# Nanobody design against a Bacteroidota heavy-metal-associated domain-containing protein

Target, a heavy-metal-associated domain-containing protein from Bacteroidota (possibly one domain of it): MRCLFFILLASSCSLGYCQKNKFDTLFIQTSALCQDCKQRIESSLNNQRGVKYAELDLDTKVAICVYRPAKNTASCLRLAVAKVGYDADDVKAYPEAVLLLPKCCQPGGH

Starting nanobody, numbered sequentially rather than by an antibody scheme: EVQLVESGGGVVQPGGSLRLSCVASRIILSKRVMAWYRQTPGNQRDWLATILKSGKIIYADSVKGRFTVSRDNAKNTVYLQMNSLRPEDTALYYCRDETTKYWGQGTLVTVSS

Predicted structure:
Amino acid sequence: MRCLFFILLASSCSLGYCQKNKFDTLFIQTSALCQDCKQRIESSLNNQRGVKYAELDLDTKVAICVYRPAKNTASCLRLAVAKVGYDADDVKAYPEAVLLLPKCCQPGGH
Amino acid sequence: EVQLVESGGGVVQPGGSLRLSCVASRIILSKRVMAWYRQTPGNQRDWLATILKSGKIIYADSVKGRFTVSRDNAKNTVYLQMNSLRPEDTALYYCRDETTKYWGQGTLVTVSS
Repeated sequence: MRCLFFILLASSCSLGYCQKNKFDTLFIQTSALCQDCKQRIESSLNNQRGVKYAELDLDTKVAICVYRPAKNTASCLRLAVAKVGYDADDVKAYPEAVLLLPKCCQPGGH
Repeated sequence: EVQLVESGGGVVQPGGSLRLSCVASRIILSKRVMAWYRQTPGNQRDWLATILKSGKIIYADSVKGRFTVSRDNAKNTVYLQMNSLRPEDTALYYCRDETTKYWGQGTLVTVSS
């Protein structure tokens, strides 16, 4: 490959590579209830494109996600949480995913 | 009212070191997600590092290995230790409370001979 020089006119390819440190921080309010919920949400978010790091605070149920807006969107990150069975802001958990959760992680757990 | 005050900026030669401080009032920094950013004229603010409530620190690749974040809960202060400074590190440096999106006032770092 030949990033800057191969980019030829440099400007177009260089612009893409010059944005590599462009990051945003997303806070997602979730329905997490327990340590297992935290692990599932963090695993789902940390496997998304452009995510540098994600962690859920069980006290607030808020997931923090440091990510690259050029590679992913807040909407897609919320969906990643919903697809593993948890509400993510206004996005509702996928019902089929909720049914696969342990009882302690389901609505009304215990 | 909440205030974040950065300090420790100055003029330093290439290869030198500086330690920046971010002191907060009316909030407890250990209960916040805090981050360091920098800005050069005409550009957007670049993210440098984030410290989570847990104490986990995430670094931008451009500064990993040269910059270190730490937190002193007793002094309600977050630090940015900058080593092996380069002219491209010249910028206005900010700390930010990522929960409230509140910015500090910034401290200027100039790396030049």

All structures and changes in binding on this page are computed predictions, not measurements.

## Trial 1: I58V

When I58V is introduced into the starting design, predicted binding improves. The binder's Ile58, in CDR2, rests against Lys52 and Tyr53 on a strand of the target, and valine keeps both partners. The contacts do not explain the gain, though a branched side chain one carbon smaller may settle there more easily. This variant becomes the current lead.

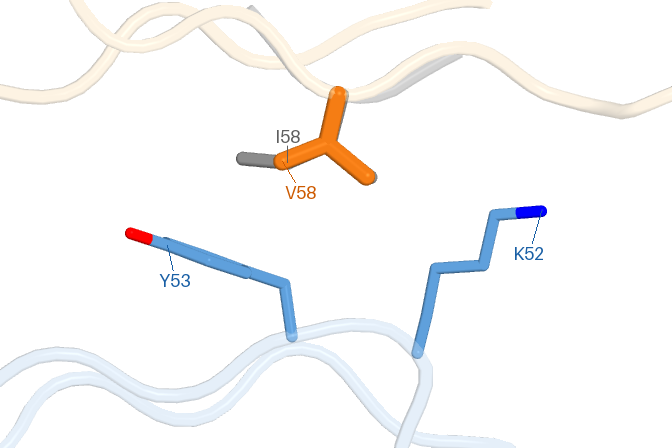
I58V beside target Lys52 and Tyr53, with the old side chain gray, the new one orange and target residues blue. Here and below, any dashes link polar atoms that lie close in one sampled model; some don't hold up in repeat predictions, and the text doesn't count them.

## Trial 2: T50M

The T50M variant loses much of its predicted affinity. The binder's Thr50, in CDR2, lies against target Val66, but with methionine the complex has no reliable modelled arrangement. Methionine suits a hydrophobic neighbour chemically, so its extra length is the likelier problem. The current lead keeps Thr50.

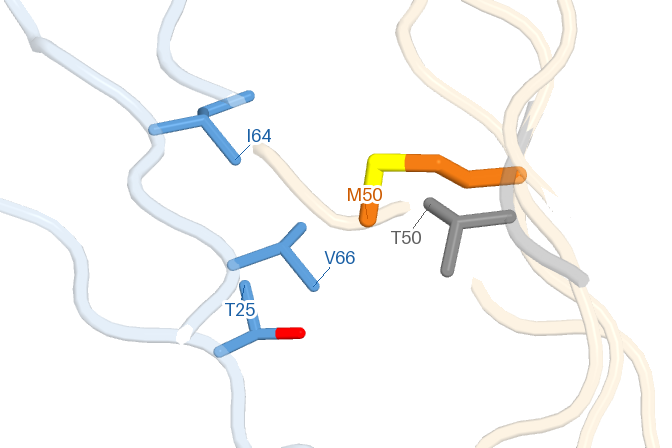
T50M with target Thr25, Ile64 and Val66.

## Trial 3: V33A + L52I + S54A + V58S

The V33A + L52I + S54A + V58S mutant looks like a large step backward in predicted binding. In the current lead, CDR1 Val33 covers target Phe27 and Ile64. In CDR2, Leu52 meets target Tyr53 and Glu55, Ser54 hydrogen-bonds to that glutamate, and Val58 touches target Lys52 and Tyr53.

The variant cannot be placed with confidence. It gives up hydrophobic surface and the Ser54 hydroxyl together, so no single swap can be blamed, and none is kept.

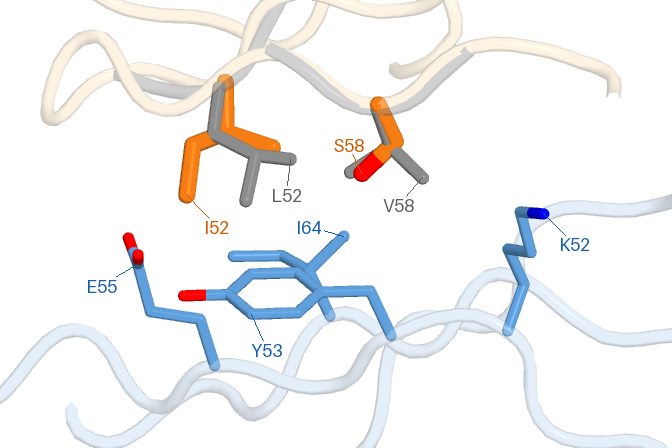
L52I and V58S laid onto the earlier design's pose, with target Lys52, Tyr53, Glu55 and Ile64.

## Trial 4: T50W + L52M + K56R + T99L

T50W + L52M + K56R + T99L on the binder: predicted binding is sharply down against the current lead. Beforehand, Thr50 contacts target Val66, Leu52 contacts target Tyr53 and Glu55, Lys56 lies along that tyrosine, and CDR3 Thr99 grazes target Phe27. Afterward, no dependable binding mode emerges. Tryptophan at 50 is a suspect, since the smaller methionine was already costly, but it is not tested alone. The set is dropped.

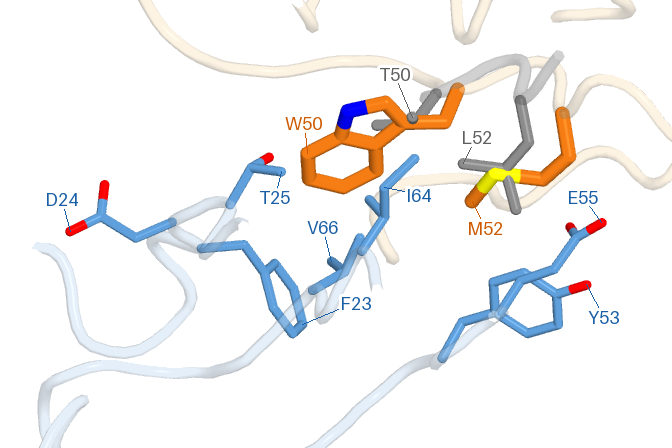
T50W and L52M with target Phe23, Asp24, Thr25, Tyr53, Glu55, Ile64 and Val66.

## Trial 5: S54Y

In predicted binding, S54Y makes the binder far inferior to the current lead. The small hydroxyl of the binder's Ser54 hydrogen-bonds to target Glu55, whereas the tyrosine variant has no clear position on the target. Tyrosine also has a hydroxyl, but holds it at the far end of a bulky ring, probably a poor fit for such a close contact. Ser54 stays.

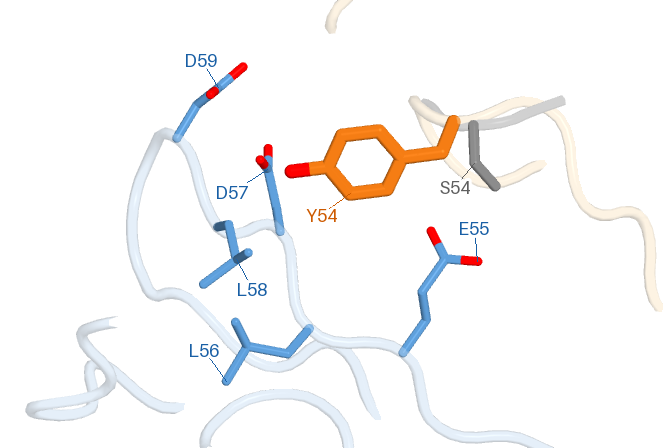
S54Y laid onto the earlier design's pose, with target Glu55, Leu56, Asp57, Leu58 and Asp59.

## Trial 6: K101R

When K101R is introduced into the current lead, predicted binding declines. The binder's Lys101, in CDR3, forms a salt bridge with target Asp24 and a hydrogen bond to the backbone of target Thr25. Arginine keeps the salt bridge but loses the backbone bond. In this pose, its broad, flat tip seems less able to serve both partners than lysine's compact amine. The swap is not adopted here.

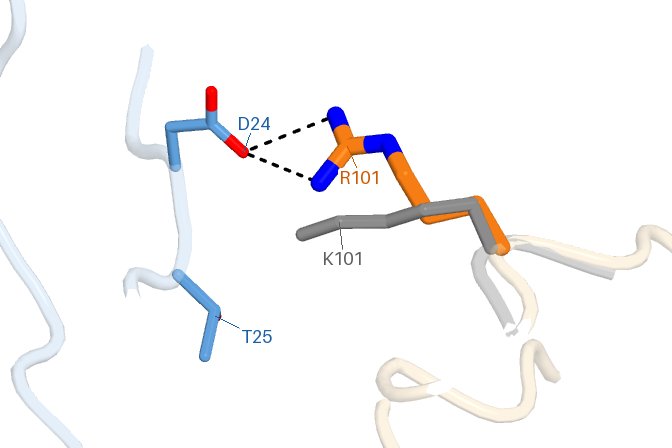
K101R with target Asp24 and Thr25.

## Trial 7: V58Y

The V58Y variant is predicted to lose a great deal of affinity. The binder's Val58 fits against target Lys52 and Tyr53, and tyrosine leaves the docking uncertain. A ring could in principle stack on the target's tyrosine, but valine's advantage over both isoleucine and tyrosine suggests that space is limited. Val58 is retained.

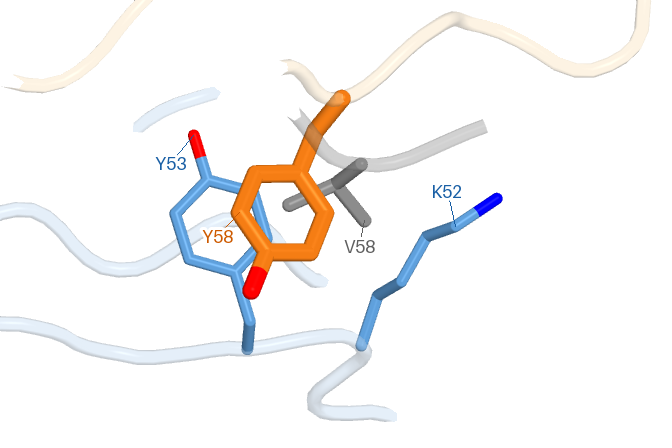
V58Y with target Lys52 and Tyr53.

## Trial 8: S54T

The S54T mutant looks like a major setback in modelled binding. Threonine preserves the hydroxyl that the binder's Ser54 offers to target Glu55, yet no convincing complex is predicted. Its added methyl group may crowd the site or disturb the shape of CDR2. Together with S54Y, this suggests that a hydroxyl is not enough and that size matters. The current lead is unchanged.

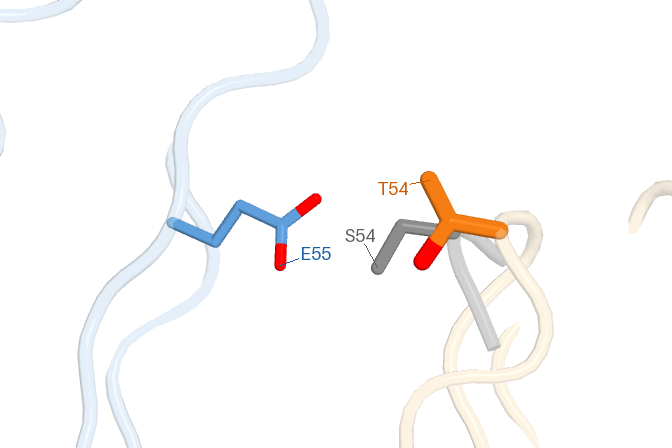
S54T with target Glu55.

## Trial 9: K56W

K56W on the binder: computed binding is far below that of the current lead. The binder's Lys56, in CDR2, lies against target Tyr53, a pairing that suits a flexible, positively charged chain beside an aromatic ring. With tryptophan, the placement of the binder becomes unreliable. Added bulk, lost charge or both could be responsible. Lys56 remains.

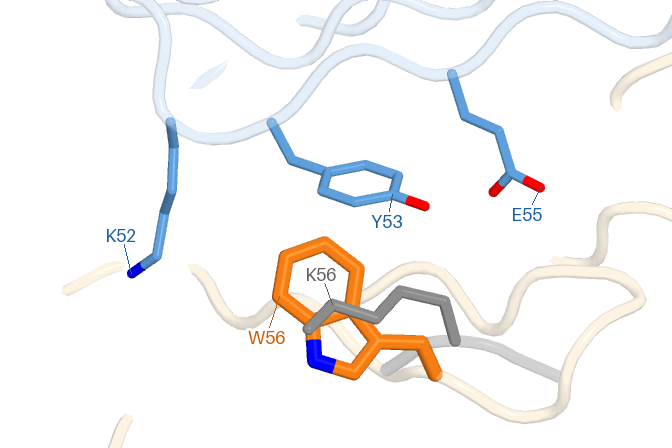
K56W with target Lys52, Tyr53 and Glu55.

## Trial 10: S54T + V58Q

For binding the target, S54T + V58Q is expected to leave the binder much weaker than the current lead. The swaps alter the serine that bonds to target Glu55 and the valine that touches target Lys52 and Tyr53, and no trustworthy pose results. S54T was very damaging alone, so this says little about glutamine at 58. Neither swap goes forward.

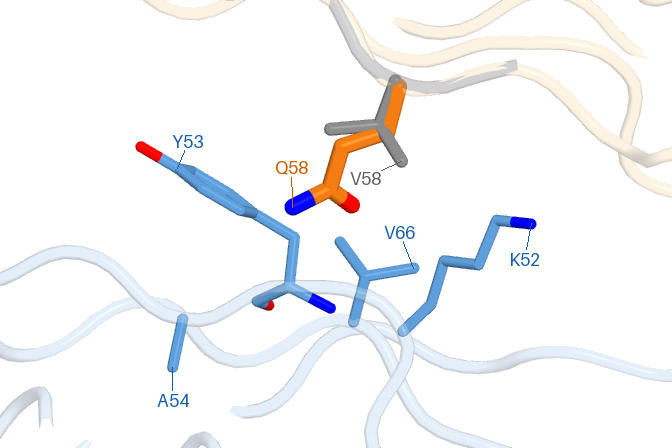
V58Q laid onto the earlier design's pose, with target Lys52, Tyr53, Ala54 and Val66.

## Trial 11: Y59E

When Y59E is introduced into the current lead, predicted binding holds about steady. The binder's Tyr59, in CDR2, hydrogen-bonds to target Lys52 through its backbone, and Glu59 does the same. That probably explains why so different a side chain matters so little. With no clear gain, Tyr59 stays.

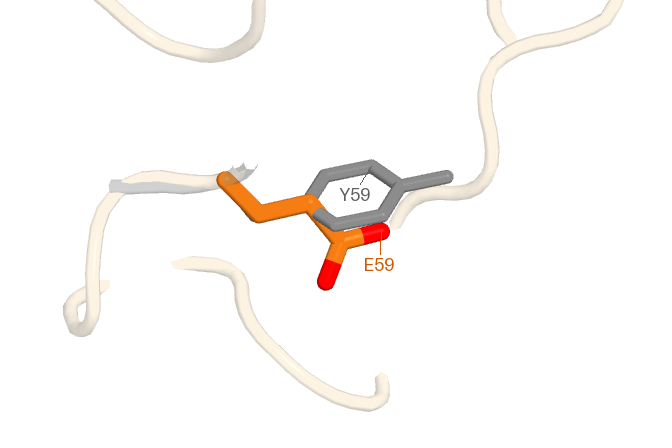
Y59E, with no target residue close enough to be drawn.

## Trial 12: T99Y

The T99Y variant gains predicted affinity. The binder's Thr99 only brushes target Phe27, while tyrosine makes real contact with the ring. Elsewhere, the binder's Leu52 picks up target Ile64, and its Glu98 gains a hydrogen bond to target Thr25. The benefit may come from covering Phe27, from these accompanying adjustments, or from both. This variant is now the current lead.

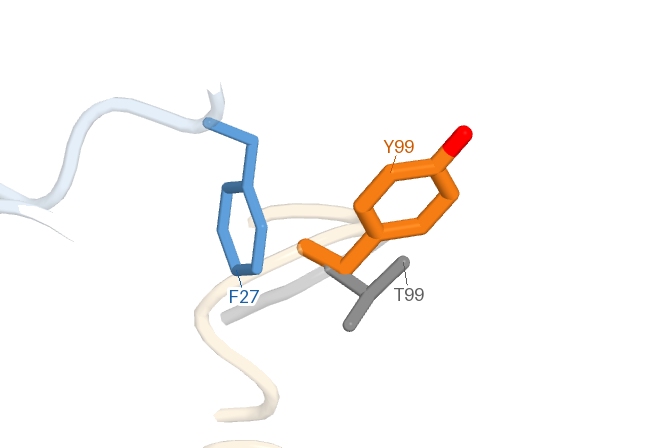
T99Y with target Phe27.

## Trial 13: K53F + S54G + K56P + Y99E

The K53F + S54G + K56P + Y99E mutant looks like a steep drop in predicted binding. The binder's Lys53, in CDR2, forms a salt bridge with target Asp57, while phenylalanine merely rests against Asp57 and Ile64. Gly54 loses serine's hydrogen bond to target Glu55 and has no stable contact. Pro56 only skims target Tyr53 and Glu55, where lysine lay against the tyrosine. Glu99 still touches target Phe27, as Tyr99 did.

Stripping positive charges and hydrogen-bond donors from a loop that faces acidic residues is a plausible cause, though the swaps cannot be separated. All are discarded.

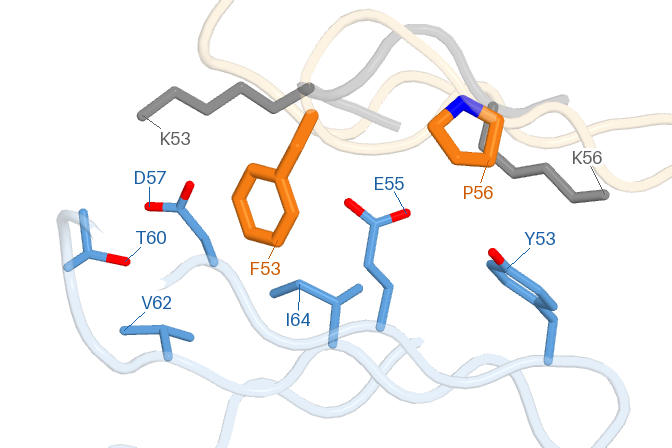
K53F and K56P with target Tyr53, Glu55, Asp57, Thr60, Val62 and Ile64.

## Trial 14: L52F + Y99N

L52F + Y99N on the binder: predicted binding is up against the current lead. The binder's Leu52 touches target Tyr53 and Ile64, and phenylalanine extends that coverage to Glu55 and Val66. A broad ring suits this largely hydrophobic strand surface. Asn99 keeps the contact with target Phe27, so that contact does not require an aromatic partner.

Elsewhere, the binder's Val58 loses target Lys52 and its Arg96 loses a salt bridge to target Asp24, but its Glu98 no longer sits near that aspartate's like charge. Wider packing and reduced repulsion may both help, and neither swap is isolated. The pair enters the current lead.

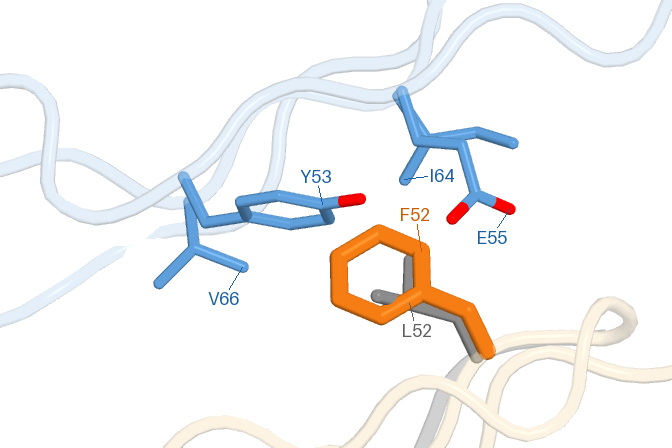
L52F with target Tyr53, Glu55, Ile64 and Val66.

## Trial 15: F52N + Y59L

In modelled binding, F52N + Y59L leaves the binder well behind the current lead. The binder's Phe52 spans target Tyr53, Glu55, Ile64 and Val66, and its Tyr59 makes a backbone bond to target Lys52. The variant finds no well-defined pose. Since position 59 tolerated glutamate, trading the ring for a small polar asparagine is the likelier cause. Neither swap is kept.

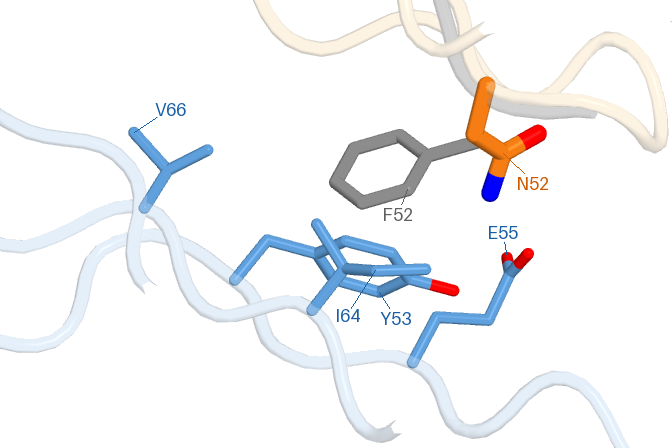
F52N laid onto the earlier design's pose, with target Tyr53, Glu55, Ile64 and Val66.

## Trial 16: F52A + E98L

When F52A + E98L is introduced into the current lead, predicted binding falls sharply. Alanine removes the binder's ring from the patch around target Tyr53 and Ile64, while leucine replaces the CDR3 glutamate lying against target Thr25 and Phe27. The resulting complex is too uncertain to read. Losing Phe52 again is suggestive, but E98L may contribute. The current lead stands.

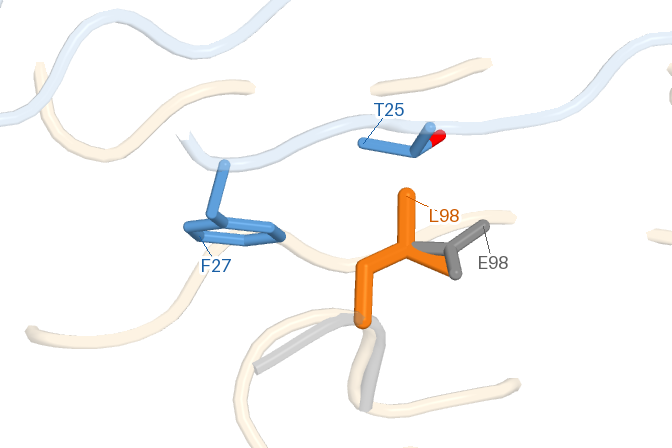
E98L laid onto the earlier design's pose, with target Thr25 and Phe27.

## Trial 17: V33T + E98Q + N99T + K101R

The V33T + E98Q + N99T + K101R variant is predicted to gain affinity. The binder shifts on the target. Its Thr33 keeps valine's contact with target Ile64 but not Phe27, and Gln98 keeps glutamate's contact with target Phe27 but not Thr25. Position 99, restored to threonine, leaves Phe27 and just grazes target Thr60. Arg101 gives up lysine's bonds to target Asp24 and Thr25 and lies against Phe27, a good partner for its flat, charged tip.

In CDR2, Lys53 and Ser54 gain backbone hydrogen bonds to target Glu55, and Lys53 adds a salt bridge to target Asp59. The binder's Thr50 leaves target Val66, and its Asp61 loses a salt bridge to target Lys52.

K101R was unfavorable alone, so its effect may depend on its neighbours and the pose. No single swap can take the credit, and the whole set becomes the current lead.

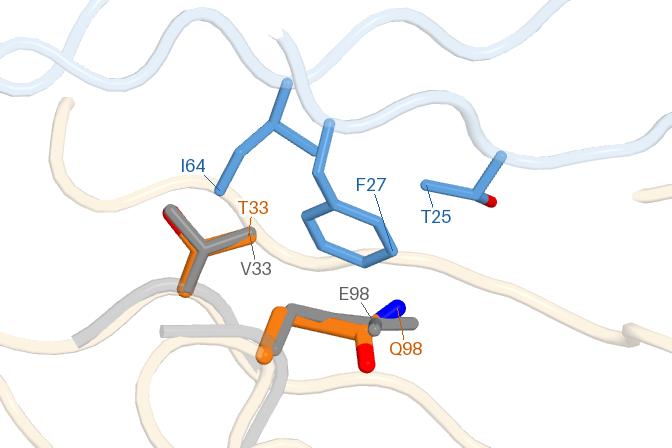
E98Q and V33T with target Thr25, Phe27 and Ile64, the old binder laid onto the new pose.

## Trial 18: F52L + K53R

The F52L + K53R mutant looks like a large step down in predicted binding. In the current lead, Phe52 covers target Tyr53, Glu55 and Ile64, while Lys53 bonds through its backbone to Glu55 and pairs with target Asp57 and Asp59. The variant has no credible docked structure. Leucine served in earlier designs and arginine keeps the charge, so the shifted pose may be particular about shape at either position. Both swaps are rejected.

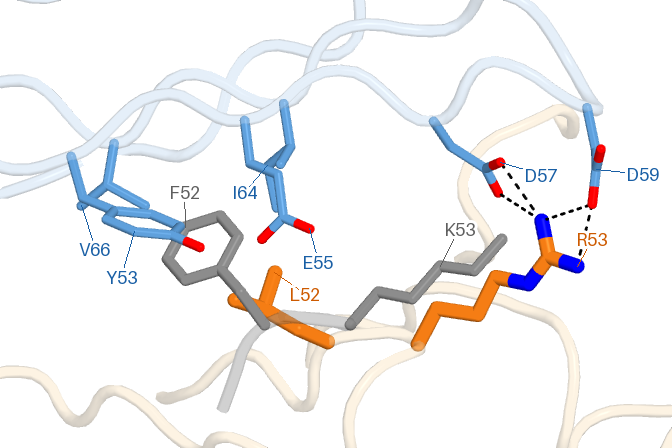
K53R and F52L with target Tyr53, Glu55, Asp57, Asp59, Ile64 and Val66.

## The resulting design

The best design overall comes from trial 17: EVQLVESGGGVVQPGGSLRLSCVASRIILSKRTMAWYRQTPGNQRDWLATIFKSGKIVYADSVKGRFTVSRDNAKNTVYLQMNSLRPEDTALYYCRDQTTRYWGQGTLVTVSS

It differs from the start by V33T + L52F + I58V + E98Q + K101R. Its predicted binding is far better, and its interface is modelled with confidence.

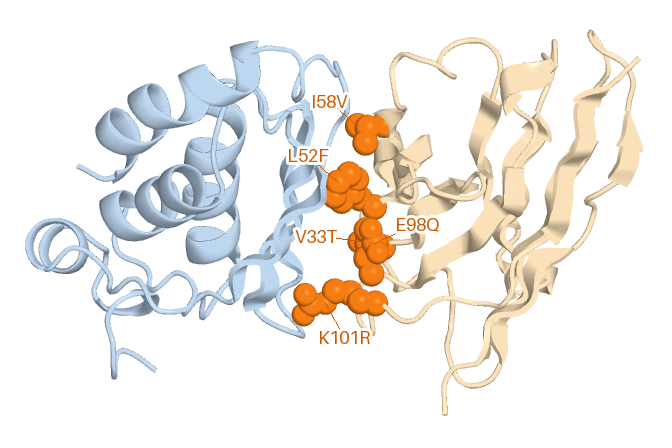
The whole final complex, with the target pale blue, the binder pale orange and side chains that differ from the start as orange spheres.

## What this target wants from a binder

The predictions favor a CDR2 that fits closely against the target's strands. That means a broad hydrophobic side chain, phenylalanine here, at binder position 52 over target Tyr53, Glu55 and Ile64, and a compact valine at 58 against target Lys52 and Tyr53. They also favor Lys53 facing target Asp57 and Asp59, the small Ser54 bonding to target Glu55, and Lys56 along the target's tyrosine.

The target's Phe27 is covered by the binder's Gln98 and Arg101, and its Ile64 by Thr33, although these swaps are favored only as a group. The untested framework contacts complete the interface: Trp47 lies on target Phe23 and Val66, while Asp46 and Asp61 pair with target Lys22 and Arg68, respectively.

The predictions argue against extra bulk at binder positions 50, 54, 56 and 58, even a single methyl group at 54. Combinations that shrink Phe52 or strip CDR2 of its positive charges also fare badly. Position 59 appears tolerant, and CDR3 seems the most adaptable part of the interface, with swaps best judged alongside their neighbours.